User: The target is the ricin-type beta-trefoil lectin domain protein from Streptomyces.

Target sequence: MSDGAAAASGPGPSRSARIFVSRATGACLDHSLDQKLRTYACNGLSYQRWTVHRLPDGTHRLRNHATGACLDHGETGLRSVDCSASATQKWTFTTWPDDSVELRSAATAACLDDSVALGLRALPCTRTSRQKWG

Starting nanobody: EVQLLESGGGEVQPGGSLRLSCAASGFTFSSSVMSWYRQAPGKQREWVSEITSSGTTYYAESVKGRFTISRDNAKNTLYLQMSSLRAEDTAVYYCAKLSIVSRGFATLHWGQGTLVTVKP

This is the structural model for those sequences.
């Protein structure tokens, strides 16, 4: 069974979803068709819940619960779009000793980055709180 | 602990209506965001609708205008009124409660589900 496997059917154990909280701003990774991909005040809604699917090559695909779209970074920028097998939807996770996570694009080598000044971006990896999630 | 029991599923013809119920216990229902998810045969479980503690409602695009979520805090019960049902609505429907655990993790709690079958 792959990482972030689909929620099992039927009764039984609790299931988990991932919420990505920016260590720089305290806001949550959020996607809706109206407001696009952004960070936004954490609210516990499905727009901020993500299923993480671990792929055979060790990278991860992130699918939003509310929109069904996948986190994507390629030549056209950082987006959430229909899920596919594209390398632009593959993310390498690095977990730091403080349990925060860095998300690095397999396609572009950029890191998911959030700050008050710039908002949500994909930028060169710096290992700073702007690029730590969790 | 958290217990959720869905009911009200059954067979219905296209264009028909059903009302699903979810009896909740083991947590403070009135302060919780409550959701419905569904899983069609061979597909991933997908989000359908949710309602905040203050009564604000949200819907997946595929059900907007046809489904209505509501809650009765006095009875600790969540509802989904489904109308204008279509074959693609055939699924097991799950009531869900989200708990935020720590460090970006959340746990979804749900019960056994209730089957809705829309006959072609």
């Amino acid at each position: 069974m792959s990482d972030g496997a689909a929620a099992a059917s039927g009764p039984g154990p609790s299931r988990s979803a991932r919420i990505f909280v920016s260590r720089a701003t305290g806001a949550c990774l959020d996607h809706s068709l109206d407001q696009k991909l952004r960070t936004y005040a954490c609210n516990g809604l499905s727009y901020q819940r993500w299923t993480v699917h671990r792929l055979p090559d060790g990278t991860h695909r992130l699918r939003n619960h509310a929109t069904g779209a996948c986190l994507d970074h390629g030549e056209t920028g950082l987006r959430s779009v229909d899920c596919s097998a594209s390398a632009t939807q593959k993310w390498t996770f690095t977990t730091w000793p403080d349990d925060s996570v860095e998300l690095r694009s397999a396609a572009t080598a950029a890191c998911l980055d959030d700050s008050v000044a710039l908002g949500l971006r994909a930028l060169p990896c710096t290992r700073t709180s702007r690029q730590k999630w969790g | 602990e958290v217990q959720l029991l869905e009911s009200g599923g059954g067979e219905v013809q296209p264009g028909g209506s059903l009302r699903l119920s979810c009896a909740a216990s083991g947590f403070t229902f009135s302060s919780s965001v409550m959701s419905w998810y569904r899983q069609a045969p061979g597909k991933q479980r997908e989000w359908v609708s949710e309602i905040t503690s203050s009564g604000t409602t949200y819907y997946a695009e595929s059900v907007k205008g046809r489904f209505t979520i509501s809650r009765d805090n006095a009875k600790n019960t969540l509802y989904l009124q489904m109308s204008s049902l279509r074959a693609e609505d055939t699924a097991v429907y799950y009531c869900a409660k989200l708990s935020i655990v720590s460090r970006g993790f959340a746990t979804l709690h749900w019960g056994q589900g209730t089957l809705v079958t829309v006959k072609p």

Model: Every structure and binding effect here is a computational prediction, not a measurement.

User: Numbering each chain sequentially, is the nanobody's L108→F variant worse at binding than the starting sequence?

Model: Yes, it is predicted to be far worse. L108, in CDR3, forms a backbone hydrogen bond with target R15. With phenylalanine, the nanobody has no reliable placement. That bond needs no particular side chain, so the ring may simply fit poorly.

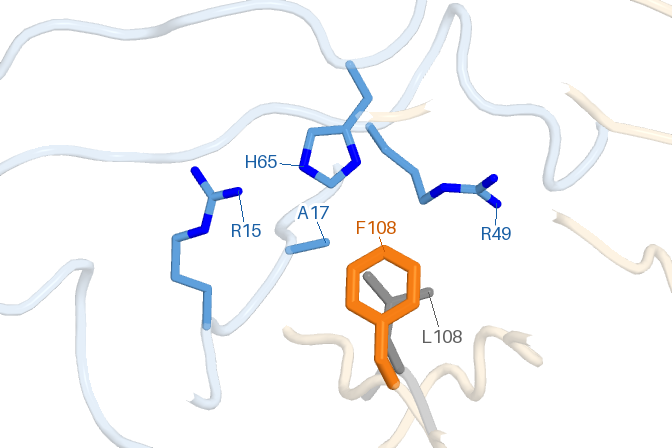
L108→F, with the old side chain gray, the new one orange, and target R15, A17, R49 and H65 blue. Throughout, dashed lines are the polar contacts of just the one model drawn; the description keeps to bonds found in a majority of the models.

User: Suppose V33→I and R103→P are both present. Does the nanobody become a poorer binder?

Model: Yes, a poorer one, by prediction. V33 in CDR1 rests against target L45, while R103 in CDR3 forms a salt bridge with target D99. Isoleucine adds bulk, and proline removes the charge and constrains the backbone. The resulting complex is uncertain, and neither substitution can be blamed alone.

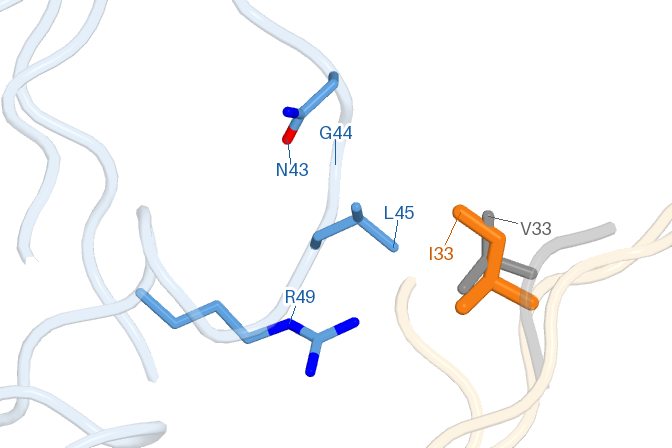
V33→I beside target N43, G44, L45 and R49.

User: What's the binding outcome of E50→F?

Model: A large predicted reduction. E50 in CDR2 touches target L45, hydrogen-bonds to the backbone and side chain of target S46, and pairs with the charge of target R49. Phenylalanine cannot supply those polar bonds, which may be why no convincing complex emerges.

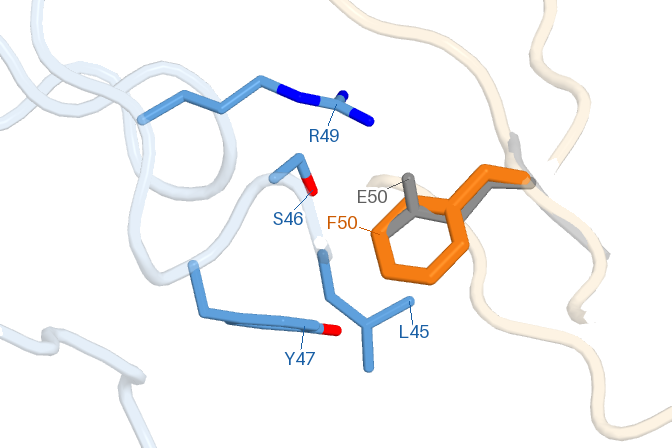
E50→F overlaid on the earlier pose, with target L45, S46, Y47 and R49.

User: Is R103→Q worse at binding than the parent sequence?

Model: Yes, it is computed to be far worse. Glutamine stays polar but cannot keep the salt bridge to target D99, and the binding geometry becomes uncertain. This parent sequence may depend on that charge pair.

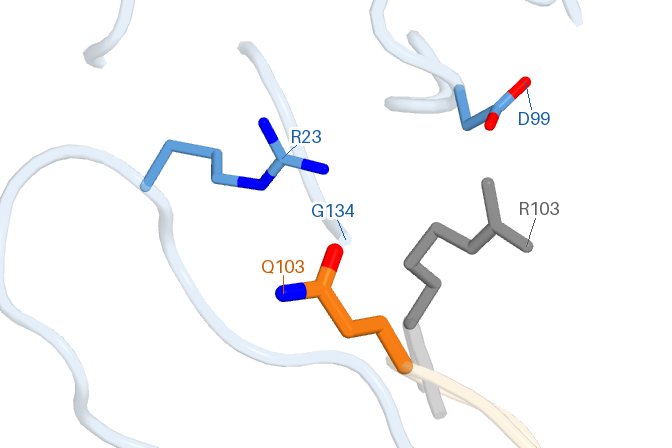
R103→Q near target R23, D99 and G134.

User: Suppose R103→V is present instead. Is that a poorer binder?

Model: Yes, a poorer one is expected. Valine is short and uncharged, so it too gives up the bridge to target D99, and no dependable placement appears. The contacts don't explain why it costs less than glutamine.

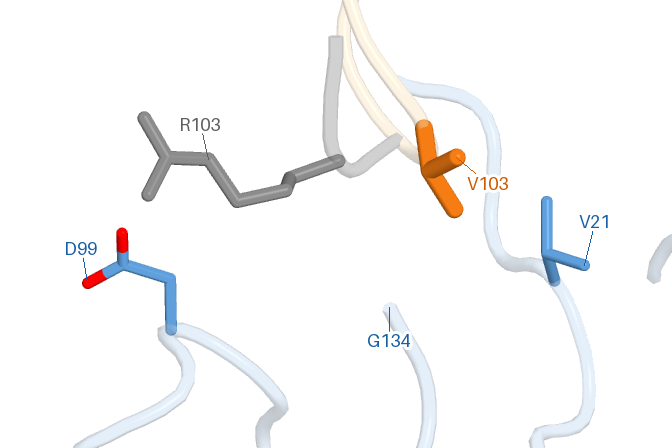
R103→V near target V21, D99 and G134.

User: What does F105→W do to binding?

Model: It brings a large predicted improvement. F105 in CDR3 lies against target R18, whereas tryptophan also reaches target A17 and V52, suggesting that its broader ring covers this surface better. The nanobody shifts, so framework W47 gains contact with target Y47 and framework W110 leaves target R15. This variant becomes the parent sequence.

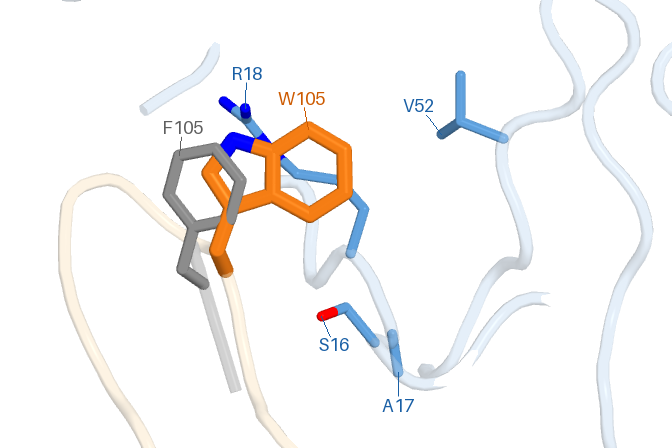
F105→W with target S16, A17, R18 and V52.

User: Is T107→F worse at binding than this new parent sequence?

Model: No, it is predicted to be better. T107 in CDR3 only grazes target R15 and S16, while phenylalanine settles against S16. The added packing may outweigh two lost hydrogen bonds, from binder S35 to target R49 and from binder W47 to target S46. The substitution is kept.

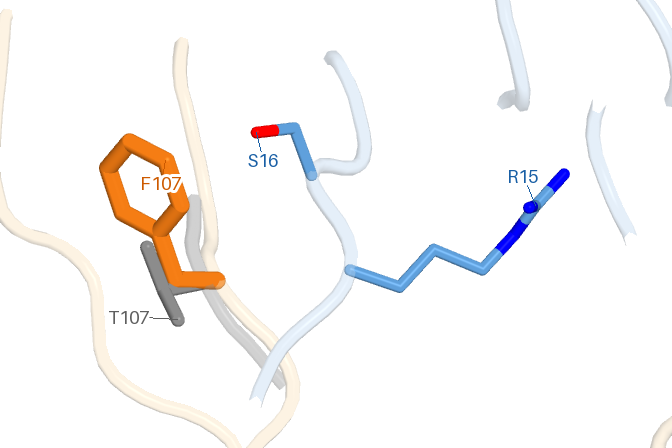
T107→F beside target R15 and S16.

User: Suppose the next step adds E50→R. Does binding suffer?

Model: Yes, severely in the prediction, with no trustworthy placement. E50 bonds to target S46 and R49, and arginine would bring a positive charge up to the already positive R49. Repulsion and extra length are plausible causes.

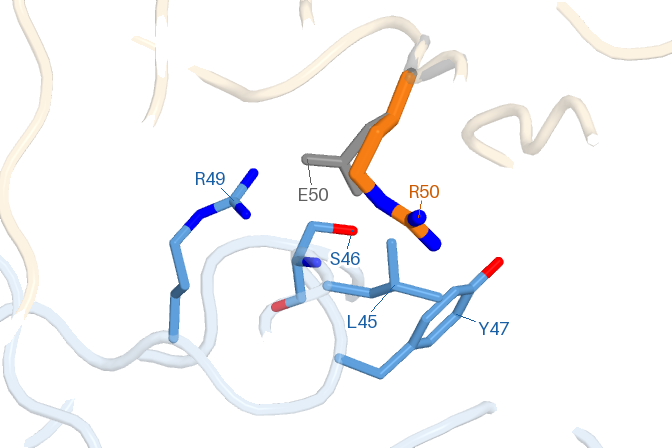
E50→R overlaid on the earlier pose, with target L45, S46, Y47 and R49.

User: What's the binding outcome of E50→Q together with W105→M?

Model: A large computed reduction. Glutamine removes the charge facing target R49, and methionine removes the flat ring against target R18. The complex is too uncertain to read new contacts from, and either loss could be responsible.

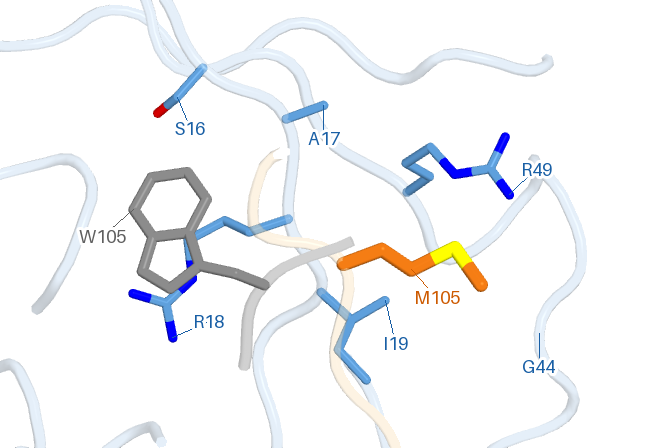
W105→M with target S16, A17, R18 and I19.

User: Is the variant with E50→D and T56→S worse than the parent sequence?

Model: No, its predicted binding is better. The shorter aspartate keeps the contact with target L45 and the hydrogen bonds to target S46, but drops the salt bridge to target R49. Binder S35 and W47 regain their bonds to target R49 and S46, while binder G104 and L108 lose backbone bonds to target R18 and R15, respectively.

Position 56 in CDR2 makes no lasting target contact with either side chain. A closer fit around D50 is conceivable, but this step doesn't separate the substitutions. Both carry forward.

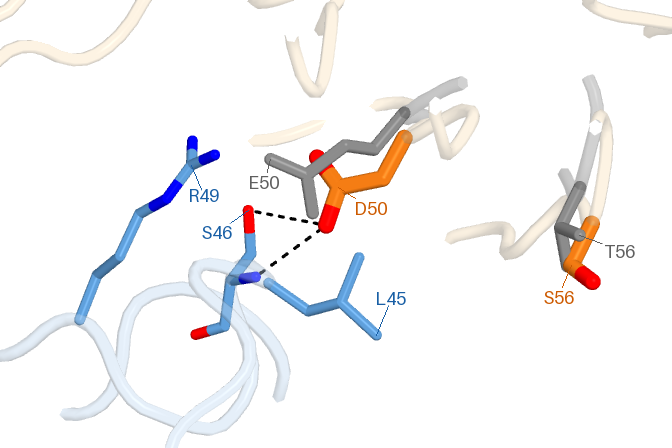
E50→D and T56→S, with target L45, S46 and R49.

User: Suppose F107→Y is present. Does the nanobody become a poorer binder?

Model: No, it is expected to be about as good as before. F107 now sits against target P13 and S14, whereas tyrosine only brushes target R15. Binder L108 recovers its backbone bond to that arginine, perhaps offsetting the lost packing. The parent sequence keeps F107.

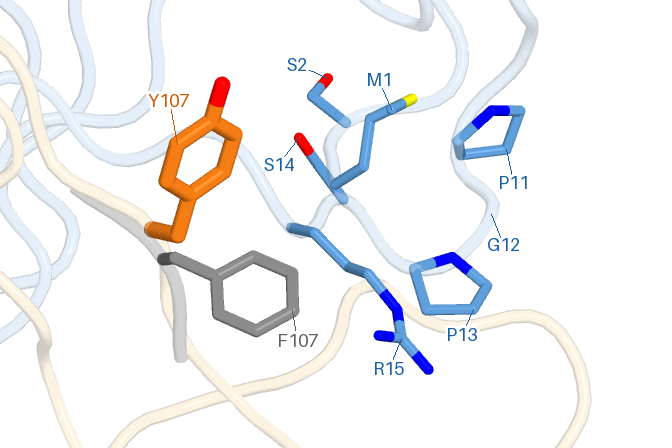
F107→Y near target P11, G12, P13, S14 and R15.

User: What's the outcome of Y58→D?

Model: A reduction in predicted binding. Y58 in CDR2 lies across target L45 and Y47. Aspartate still touches Y47 and adds a hydrogen bond to it, but loses L45 as the nanobody shifts. The new bond apparently cannot replace the ring's nonpolar coverage, and Y58 stays.

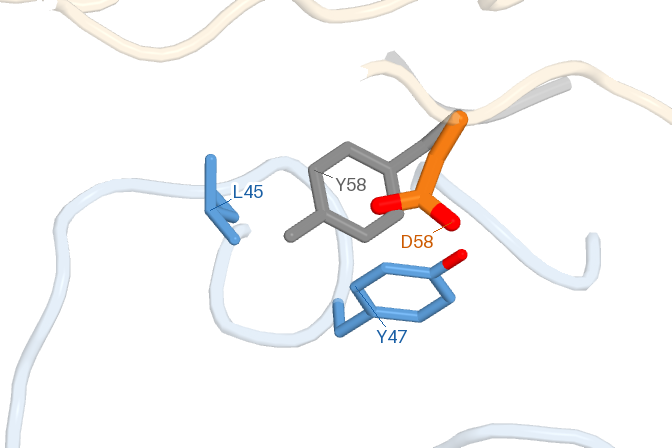
Y58→D beside target L45 and Y47.

User: Is R103→N worse at binding than the parent sequence?

Model: No, it is modelled as equivalent. By now R103 has no salt bridge to target D99 and sits near the like charge of target R23. Asparagine keeps the position's backbone bond to target R18, touches D99 and hydrogen-bonds to its backbone. Charge seems dispensable here, though the earlier substitutions had a different parent sequence and aren't directly comparable. R103 is retained.

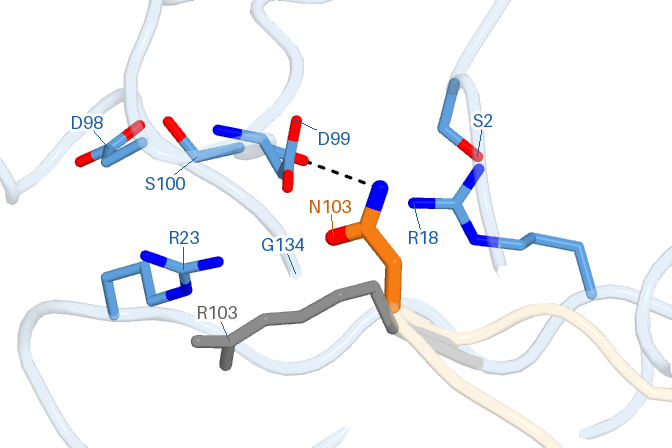
R103→N with target R18, R23, D98 and D99.

User: Suppose D50→G and Y58→L come together. Is the result a poorer binder?

Model: Yes, a far poorer one by prediction, with no settled binding geometry. Glycine has no side chain to bond with target S46, and leucine lacks the ring that covers target L45 and Y47. Both alter the same patch, and their shares of the loss are unknown.

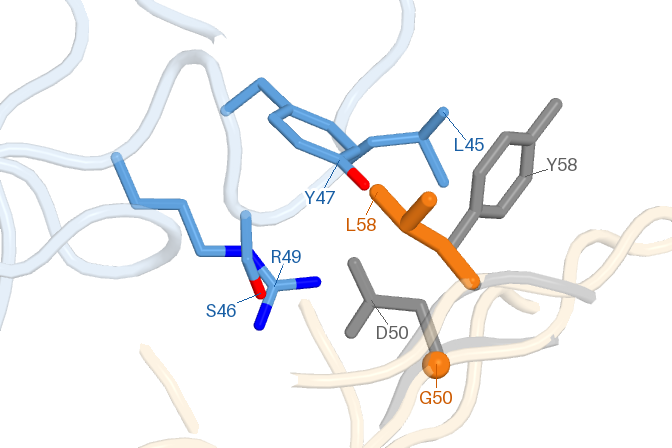
D50→G and Y58→L overlaid on the earlier pose, with target L45, S46, Y47 and R49.

User: What's the binding outcome of V33→Y?

Model: A large predicted reduction. Valine touches target L45, while tyrosine also reaches target N43 and G44, and the nanobody moves. Despite the extra contacts, the bulky ring may push it out of a better arrangement.

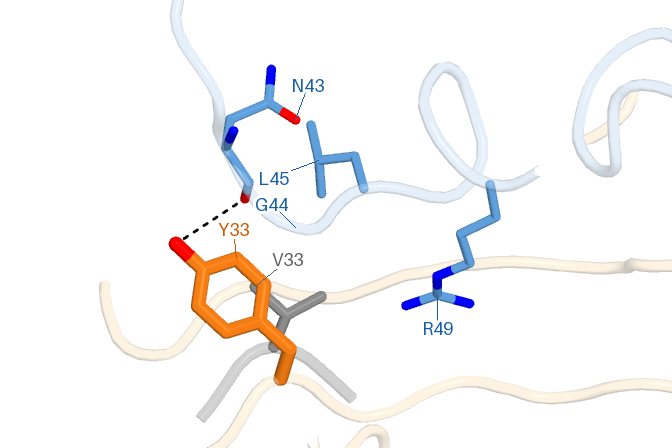
V33→Y with target N43, G44, L45 and R49.

User: Which design comes out best overall?

Model: The one carrying E50→D, T56→S, F105→W and T107→F. Its interface is confidently modelled, and its predicted binding is far better than at the start.

Final sequence: EVQLLESGGGEVQPGGSLRLSCAASGFTFSSSVMSWYRQAPGKQREWVSDITSSGSTYYAESVKGRFTISRDNAKNTLYLQMSSLRAEDTAVYYCAKLSIVSRGWAFLHWGQGTLVTVKP

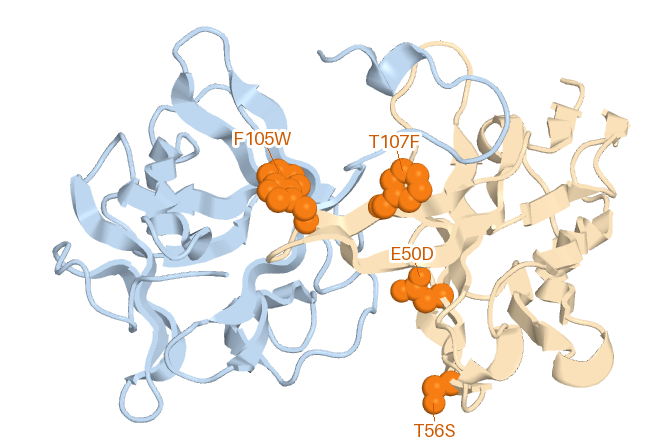
The final complex, with the target pale blue, the nanobody pale orange and its substituted side chains as orange spheres.

User: What does this target want from a binder?

Model: The predictions favor a hold on two patches. At the first, binder G104 and A106 pair backbone to backbone with target strand residues I19 and A17. Aromatic side chains help alongside them: tryptophan at 105 against target R18 gives the clearest gain, and phenylalanine or tyrosine suits 107.

At the second, around target L45 to R49, they favor a compact valine at binder position 33, an aromatic ring at 58, and an acidic residue at 50 that hydrogen-bonds to target S46, with or without a salt bridge. Binder S35, Y37, W47 and L98 also make contacts here, though no step varies them.

The predictions argue against phenylalanine or arginine at 50, tyrosine at 33, aspartate at 58 and phenylalanine at 108. Position 103 calls for caution: glutamine and valine weaken predicted binding in the starting design, while asparagine matches arginine in the final one.